# Side-chain swaps in a minibinder against a discoidin domain-containing protein

The surface that this binder covered was a patchwork of strands, loops and a short helical turn, where exposed backbone lay among aromatic, aliphatic and acidic side chains. It belonged to a discoidin domain-containing protein from Actinomycetes.

The target sequence, possibly one domain of that protein: MAANAVDGDANTYWESTDNAFPQTFTLDLGSSTAVGKLVMLLPPSTSWGARTQTLSVLDSTDGSSYSTLVPSATYSFDPNTGNTATITLPAGTTTRYLQLTFTANSAWPAGQLSELQAYAP

The starting minibinder, 69 residues long: QEPLVRTPNFRARYKGSDEPYSIDFTLKKDKLVGVKSESEDGGPPLSDAEARALYEIYKDYFDNPELLR

In silico complex, binder last:
């Protein structure tokens, strides 16, 4: 039923509003959780050519007040190695909400993610 | 190593909508624990039922998103 409600091709990624950096993507872990790293994915297709995205990571226990967890950095995505980028979090990170704040993309004027994964320490 | 949480993300144009929806599926240990949708043009979000129906369609592509396009 719902498949017939989608017009045209579905895309397998989140994309922020064009030309509106900074833009955020928020992950709710559901409860206070120890996390060691995040993995960002873009579609592994060669039609998703190599690019960089510049972003910082913030954390929050209440979903409203955020502090910088990982300062802004530029991450490379290369479809020849899976179009993934890993963010190592500081030792001892325990939080409920993680927020990526995107400020640049070398290939598109928006933040882009196919998937975000959080891993245990 | 398996992730604690993963959020596969999709962007789809719902029929009758002028703008696409952003759809985030939250999974813990491969169980669906949340769906978030957002209309890019300020229209109402998809209902929980609509979002879960889309989950049933897209779940086969979470590990192989390139098969959609």
């Amino acid at each position: 039923m719902a498949a017939n409600a989608v017009d045209g091709d579905a895309n397998t990624y989140w994309e922020s509003t064009d030309n509106a950096f900074p833009q955020t993507f928020t992950l709710d872990l559901g409860s206070s959780t120890a996390v060691g790293k995040l993995v960002m994915l873009l579609p592994p297709s060669t039609s998703w050519g190599a690019r960089t995205q510049t972003l910082s990571v913030l954390d929050s226990t209440d979903g409203s007040s955020y502090s910088t967890l990982v300062p802004s950095a530029t991450y490379s995505f290369d479809p020849n190695t899976g179009n993934t980028a890993t963010i190592t979090l500081p030792a001892g990170t325990t939080t409920r909400y993680l927020q990526l704040t995107f400020t640049a993309n070398s290939a598109w004027p928006a933040g882009q993610l196919s998937e975000l994964q959080a891993y245990a320490p | 190593q398996e992730p604690l949480v993963r959020t596969p993300n999709f962007r789809a144009r719902y029929k009758g909508s002028d703008e696409p929806y952003s759809i985030d599926f939250t999974l813990k240990k491969d169980k669906l624990v949340g769906v978030k949708s957002e209309s890019e043009d300020g229209g109402p979000p998809l209902s929980d039922a609509e979002a879960r129906a889309l989950y049933e369609i897209y779940k086969d592509y979470f590990d192989n998103p390139e098969l959609l396009r």

All structures and binding effects here were estimated by computation, and only experiments could confirm them.

In the starting model, the binder's first strand formed backbone hydrogen bonds with target N11, Y13, S114, L116 and A118, while its helix rested near the target's N-terminus. Each step made two swaps in the parent sequence, meaning the best design up to that point.

## L4A and D24F

We began with L4A and D24F, and the variant ranked far lower than the start. Binder L4 had rested against target Y119 and A120, and binder D24 against target F25. Alanine may have given up useful surface, or phenylalanine added awkward bulk, but no reliable binding arrangement emerged to tell us.

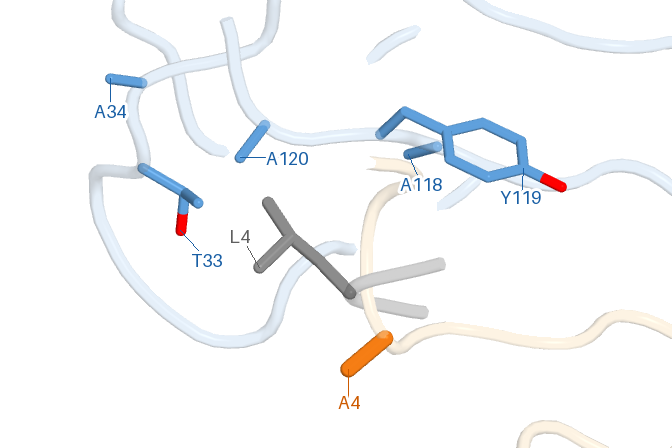
L4A overlaid on the earlier pose near target Y119 and A120, with the old side chain gray, the new one orange and target residues blue. Dashes in these pictures mark polar contacts in a single prediction; the text goes by what most predictions agree on, which may be fewer bonds.

## D24E and T26E

With D24E and T26E, the design was far inferior by the score. Binder D24 had met target F25, and binder T26 had grazed target D28. A glutamate near that aspartate could have been repelled, although the variant's placement was too uncertain to check.

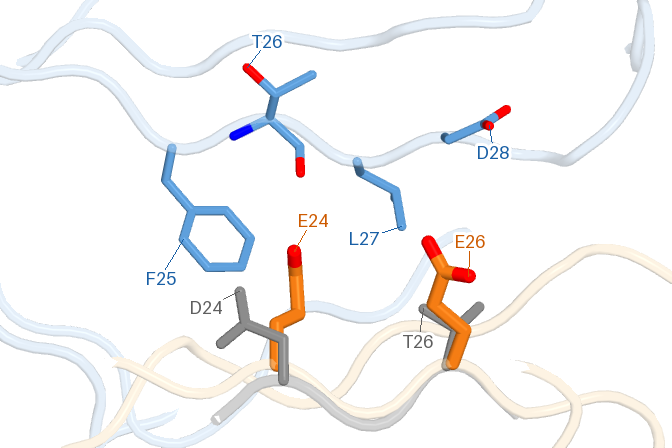
D24E and T26E overlaid on the earlier pose beside target F25 and D28.

## T7Y and Y58W

T7Y and Y58W together ranked lower than the parent sequence. Binder Y7 kept its contact with target L27 and its backbone pairing with L116, adding a hydrogen bond to the D28 backbone. Binder position 58 moved from target A10 to V6, and binder R13 lost its backbone bond to target D7. The larger rings may have disturbed the surrounding fit.

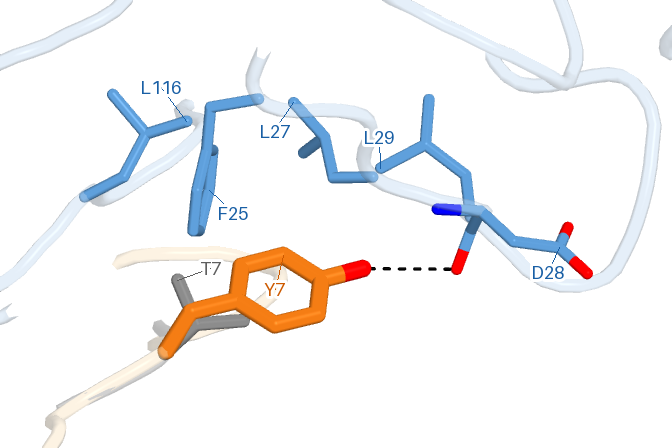
T7Y beside target L27, D28 and L116.

## V5R and F10Q

Swapping in V5R and F10Q sent the ranking far lower and left no trustworthy model of the complex. Binder V5 had lain against target L29, and binder F10 against target T12. Both swaps made a hydrophobic side chain polar, and a charge beside leucine seemed an especially poor match, though neither was tested alone here.

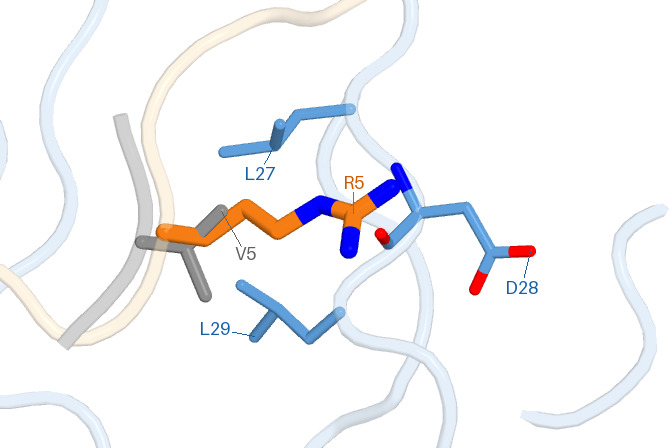
V5R near target L27, D28 and L29.

## L4F and R11N

L4F with R11N ranked about level with the parent sequence. The phenylalanine kept leucine's contacts and also reached target L29, T33 and V35. The asparagine preserved the backbone pairing with target N11 and bonded to the Y13 backbone. These extra contacts brought no clear advantage, so neither swap was kept.

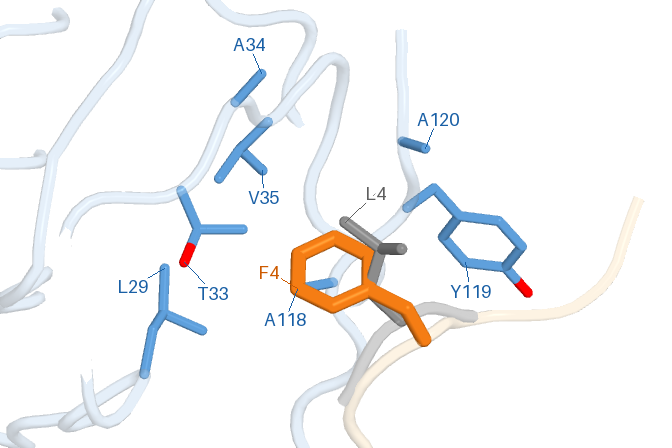
L4F among target L29, T33, V35 and Y119.

## P20R and Y58V

The step combining P20R and Y58V ranked higher and became the parent sequence. In a binder loop, P20 had made no lasting contact, whereas arginine reached the backbone of target D9 with a hydrogen bond. On the helix, valine gave up tyrosine's contact with target A10 and only brushed A2. A long, positive side chain near an acidic loop offered a plausible explanation, but the swaps were not separated.

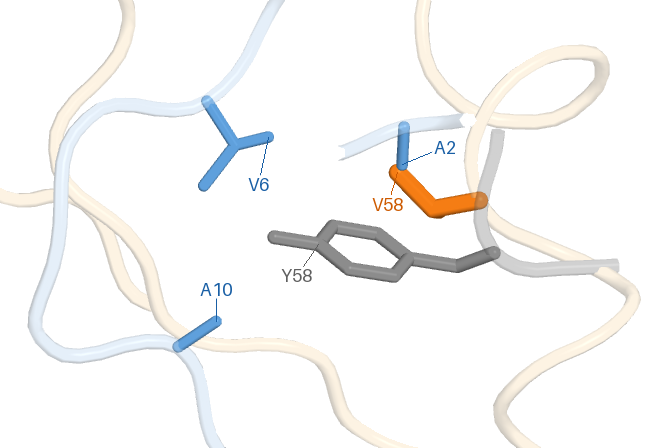
Y58V near target A2, V6 and A10.

## T7V and F10L

T7V and F10L left the ranking essentially unchanged, and the parent sequence stood. Valine retained the backbone pairing with target L116 but lost threonine's additional hydrogen bond there and its contact with L27. Leucine only skimmed target A10 and T12, where phenylalanine had packed. New salt bridges, from binder R11 and R13 to target E15 and D7 respectively, may have compensated.

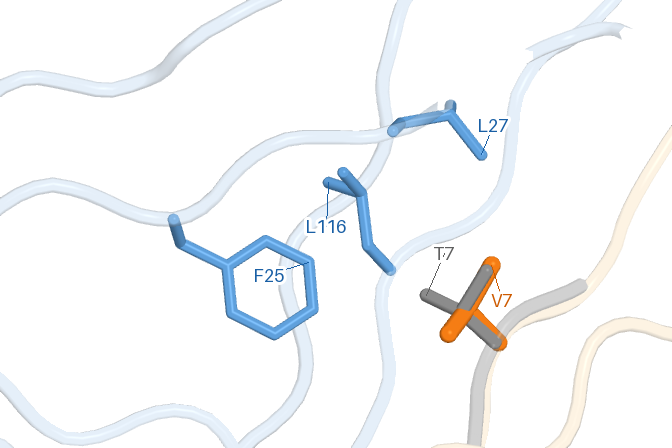
T7V beside target F25, L27 and L116.

## N9F and A12V

The pair N9F and A12V roughly tied with the parent sequence and was set aside. Binder F9 stayed against target Y13 and W14 and extended to F25, L113 and E115, but lost asparagine's hydrogen bond to the W14 backbone. Binder V12 kept target V6 and lost A10. Added packing may have balanced these losses.

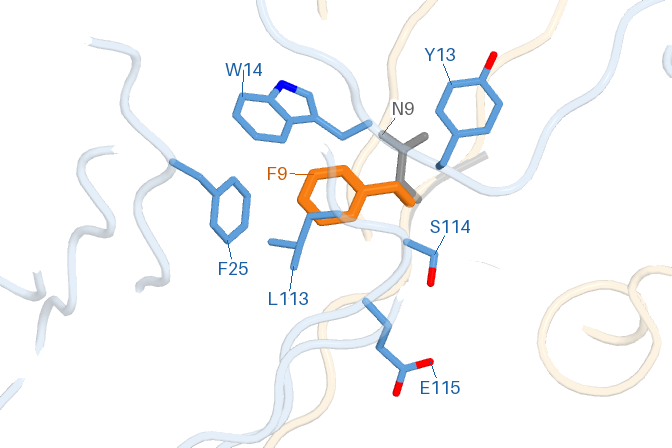
N9F among target Y13, W14, F25 and L113.

## Y14L and I57M

After Y14L and I57M, the design ranked much as before, so neither was retained. Leucine largely withdrew from target V6, which tyrosine had touched. Methionine kept isoleucine's contact with target A5 and added N4, suggesting some tolerance for different hydrophobic shapes here.

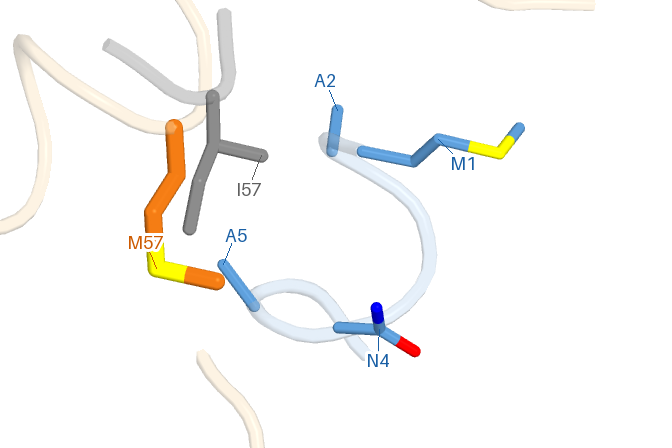
I57M near target A2, N4 and A5.

## R6L and T7L

R6L and T7L produced a variant that was inferior by the score. The salt bridge from binder R6 to target E115 disappeared, and the binder shifted. Its position 6 took over target L27 and L116 from position 7, while its L4 left target Y119 and A120. The strand appeared to have slipped by one residue, so the original pair may have helped set its alignment.

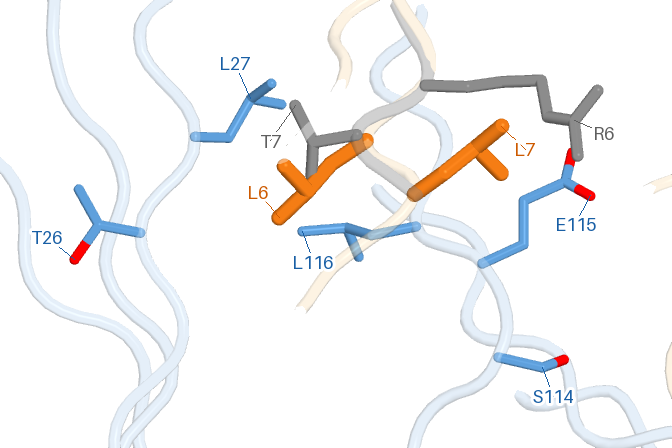
R6L and T7L near target L27, E115 and L116, with the old binder overlaid on the new pose.

## L4I and K28R

L4I and K28R made little difference to the ranking and were not carried forward. Isoleucine covered target Y119 and A120 much as leucine had. Arginine kept lysine's hydrogen bond to the target L29 backbone and added one to T33. Both swaps preserved the local chemistry.

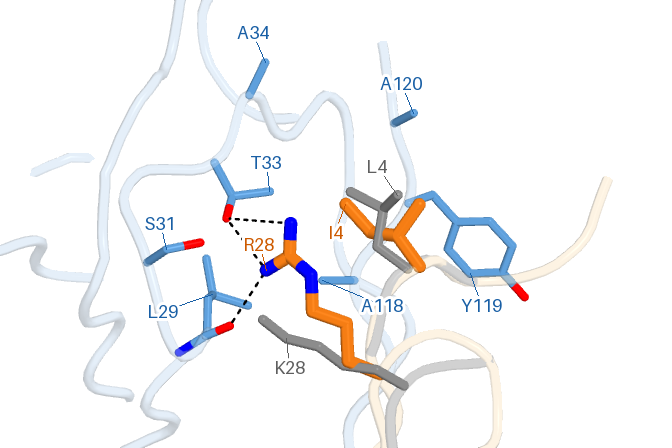
L4I and K28R near target L29, T33, Y119 and A120.

## Q1W and V58M

The variant carrying Q1W and V58M ranked far lower and could not be placed with confidence. Binder Q1 had leaned on target Y119, while binder V58 had scarcely reached target A2. Both side chains grew, but those earlier contacts did not explain so large a drop.

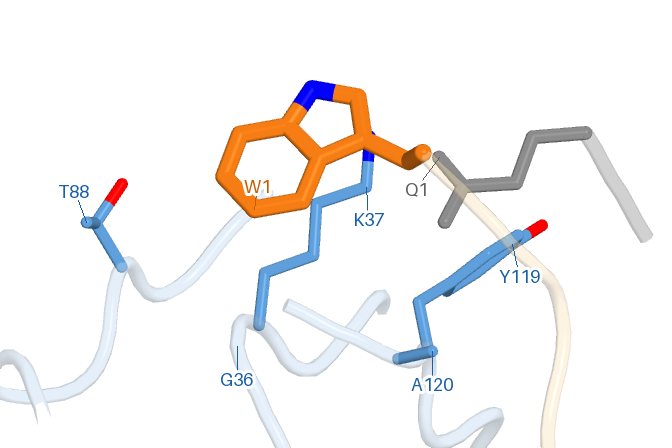
Q1W overlaid on the earlier pose near target K37, Y119 and A120.

## P3W and Y61L

P3W plus Y61L proved far inferior by the score. Binder P3 had fitted against target Q117 and Y119, and binder Y61 against target A2. Replacing a compact, rigid proline may have unsettled the entry to the first strand, but there was no dependable structure, and the helix swap could also have mattered.

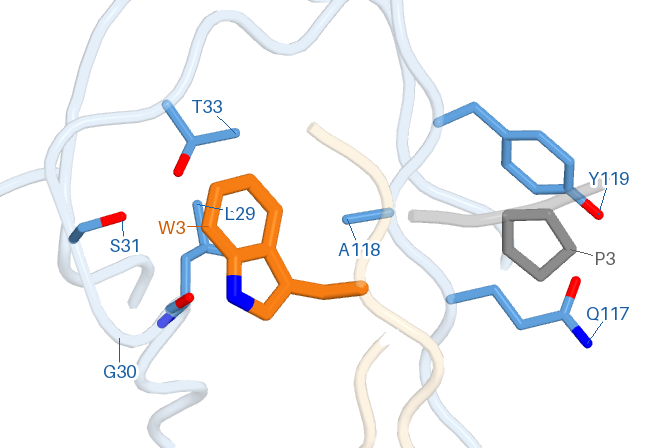
P3W overlaid on the earlier pose beside target Q117 and Y119.

## P3Q and R13H

With P3Q and R13H, the design again ranked far lower, its position on the target unresolved. Binder R13 had paired with target D7 through its backbone, which histidine could in principle also do. Two large drops involving binder P3 suggested that proline mattered, although each had included a second swap.

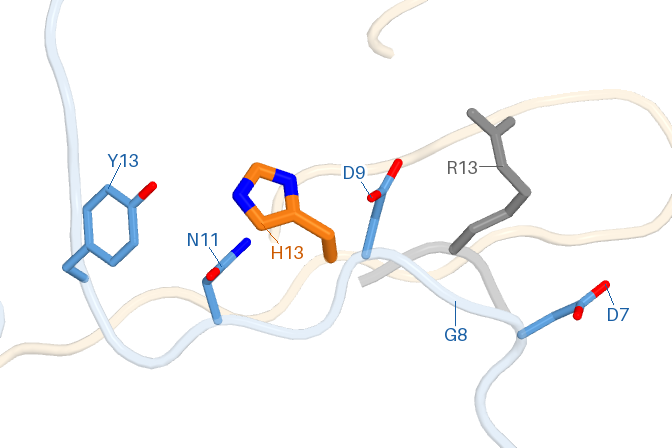
R13H overlaid on the earlier pose near target D7, G8 and D9.

## F10L and D24S

F10L and D24S were together superior by the score, and both entered the parent sequence. Each loosened a contact, leucine with target T12 and serine with target F25. Meanwhile, binder N9 gained packing with target F25 and hydrogen bonds to the Y13 and S114 backbones, losing one to W14. Smaller side chains may have let the strand settle. F10L had earlier given a tie alongside T7V, so the accompanying swap seemed to matter.

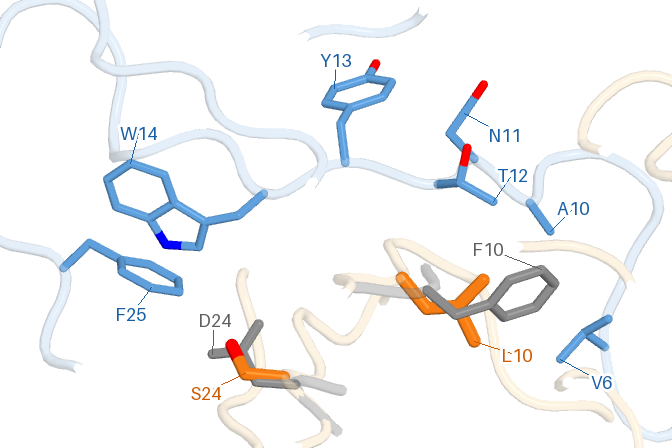
F10L and D24S near target A10, T12 and F25.

## L4K and N9I

L4K and N9I ranked far lower than the new parent sequence. Lysine still lay against target Y119 and A120. Isoleucine kept the backbone pairing and the contacts with target Y13, W14 and F25, but lost asparagine's extra hydrogen bond to S114. That loss, or a charge in fairly hydrophobic surroundings, may have contributed, though the contacts changed little for such a fall.

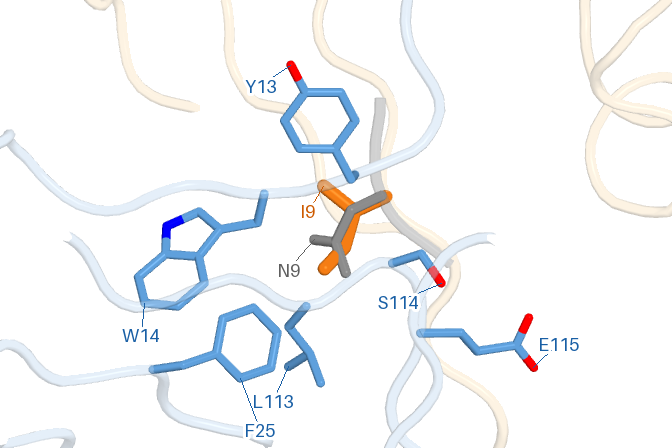
N9I among target Y13, W14, F25 and S114.

## L4Q and R20L

L4Q with R20L came out about even, leaving the parent sequence in place. Glutamine maintained leucine's contacts and bonded to the target A34 backbone. Binder L20 lost the salt bridge that arginine had by then formed with target D9, which cautioned against treating that bridge as essential.

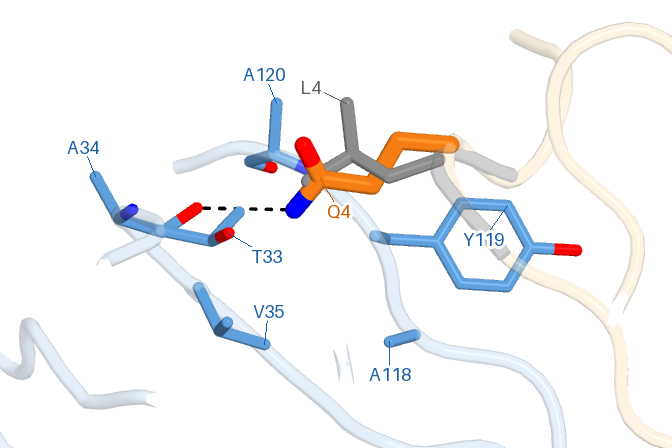
L4Q beside target A34, Y119 and A120.

## N9H and E40R

Introducing N9H and E40R made the design far inferior by the score. Histidine remained against target Y13 and W14 but lost F25 and the extra hydrogen bond to S114. Binder position 40 only grazed the target, at E15 before and T17 afterwards. Position 9 seemed the likelier cause, although the charge reversal could not be excluded.

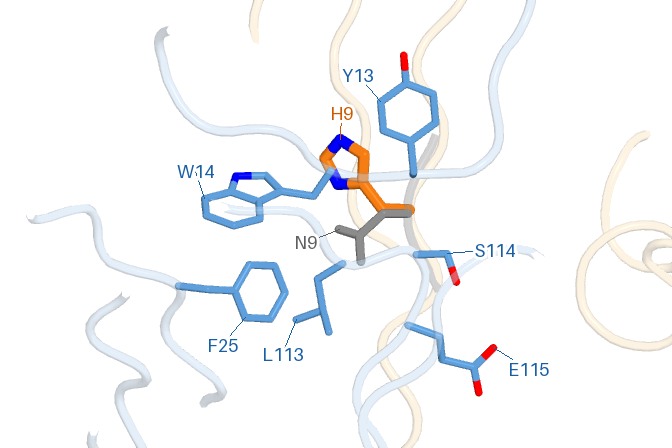
N9H among target Y13, W14, F25 and S114.

## R11M and V58Y

R11M and V58Y ranked far higher, and both were kept. Methionine gave up arginine's salt bridge to target E15 but still lay along Y13, W14 and E15, where a flexible nonpolar chain plausibly suited the aromatic rings. The restored tyrosine packed against target V6 and A10 and bonded to the D7 backbone, whereas valine had made no persistent contact. Either swap, or both, could have supplied the gain.

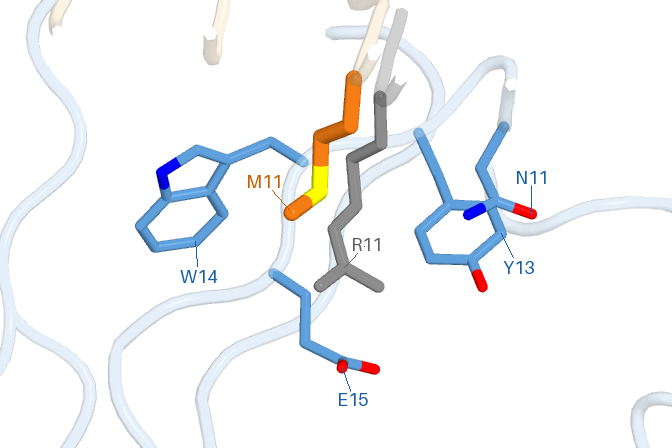
R11M beside target N11, Y13, W14 and E15.

## F10L, R11M, P20R and D24S together

That step gave the best design overall, which ranked far higher than the start and had a confidently predicted interface.

Its sequence: QEPLVRTPNLMARYKGSDERYSISFTLKKDKLVGVKSESEDGGPPLSDAEARALYEIYKDYFDNPELLR

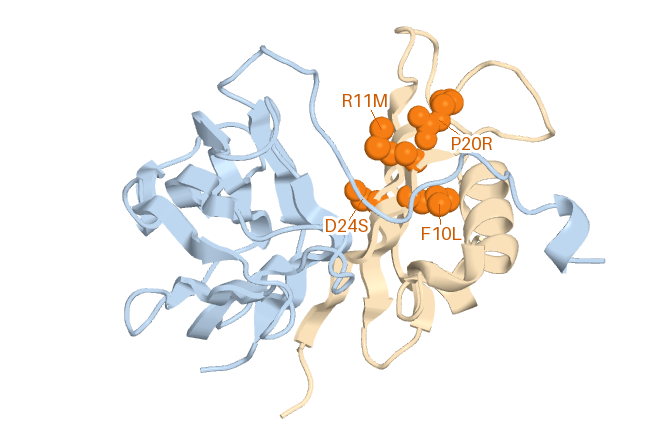
The whole final complex, with the target pale blue, the binder pale orange and the side chains that differ from the start as orange spheres.

What did this target want from a binder? The predictions favored a strand whose positions 4, 5, 7, 9 and 11 paired with the target's backbone. Along it, they favored valine at 5 against target L29, arginine at 6 beside target E115, and a compact threonine or valine at 7. Position 4 accepted leucine, isoleucine, phenylalanine or glutamine. At 9, asparagine combined packing on aromatic residues with hydrogen bonding, although phenylalanine was tolerated in an earlier parent sequence.

The predictions also favored proline at binder position 3, leucine at 10 together with serine at 24, and methionine at 11 together with tyrosine at 58. Arginine at 20 suited target D9 but appeared replaceable.

The binder choices to avoid, all judged from paired swaps, were replacing P3, alanine or lysine at 4, arginine at 5, leucines at 6 and 7, tyrosine at 7, isoleucine or histidine at 9, and larger side chains at 24. Above all, the predictions favored keeping the strand aligned, and extra contacts alone did not ensure a higher rank.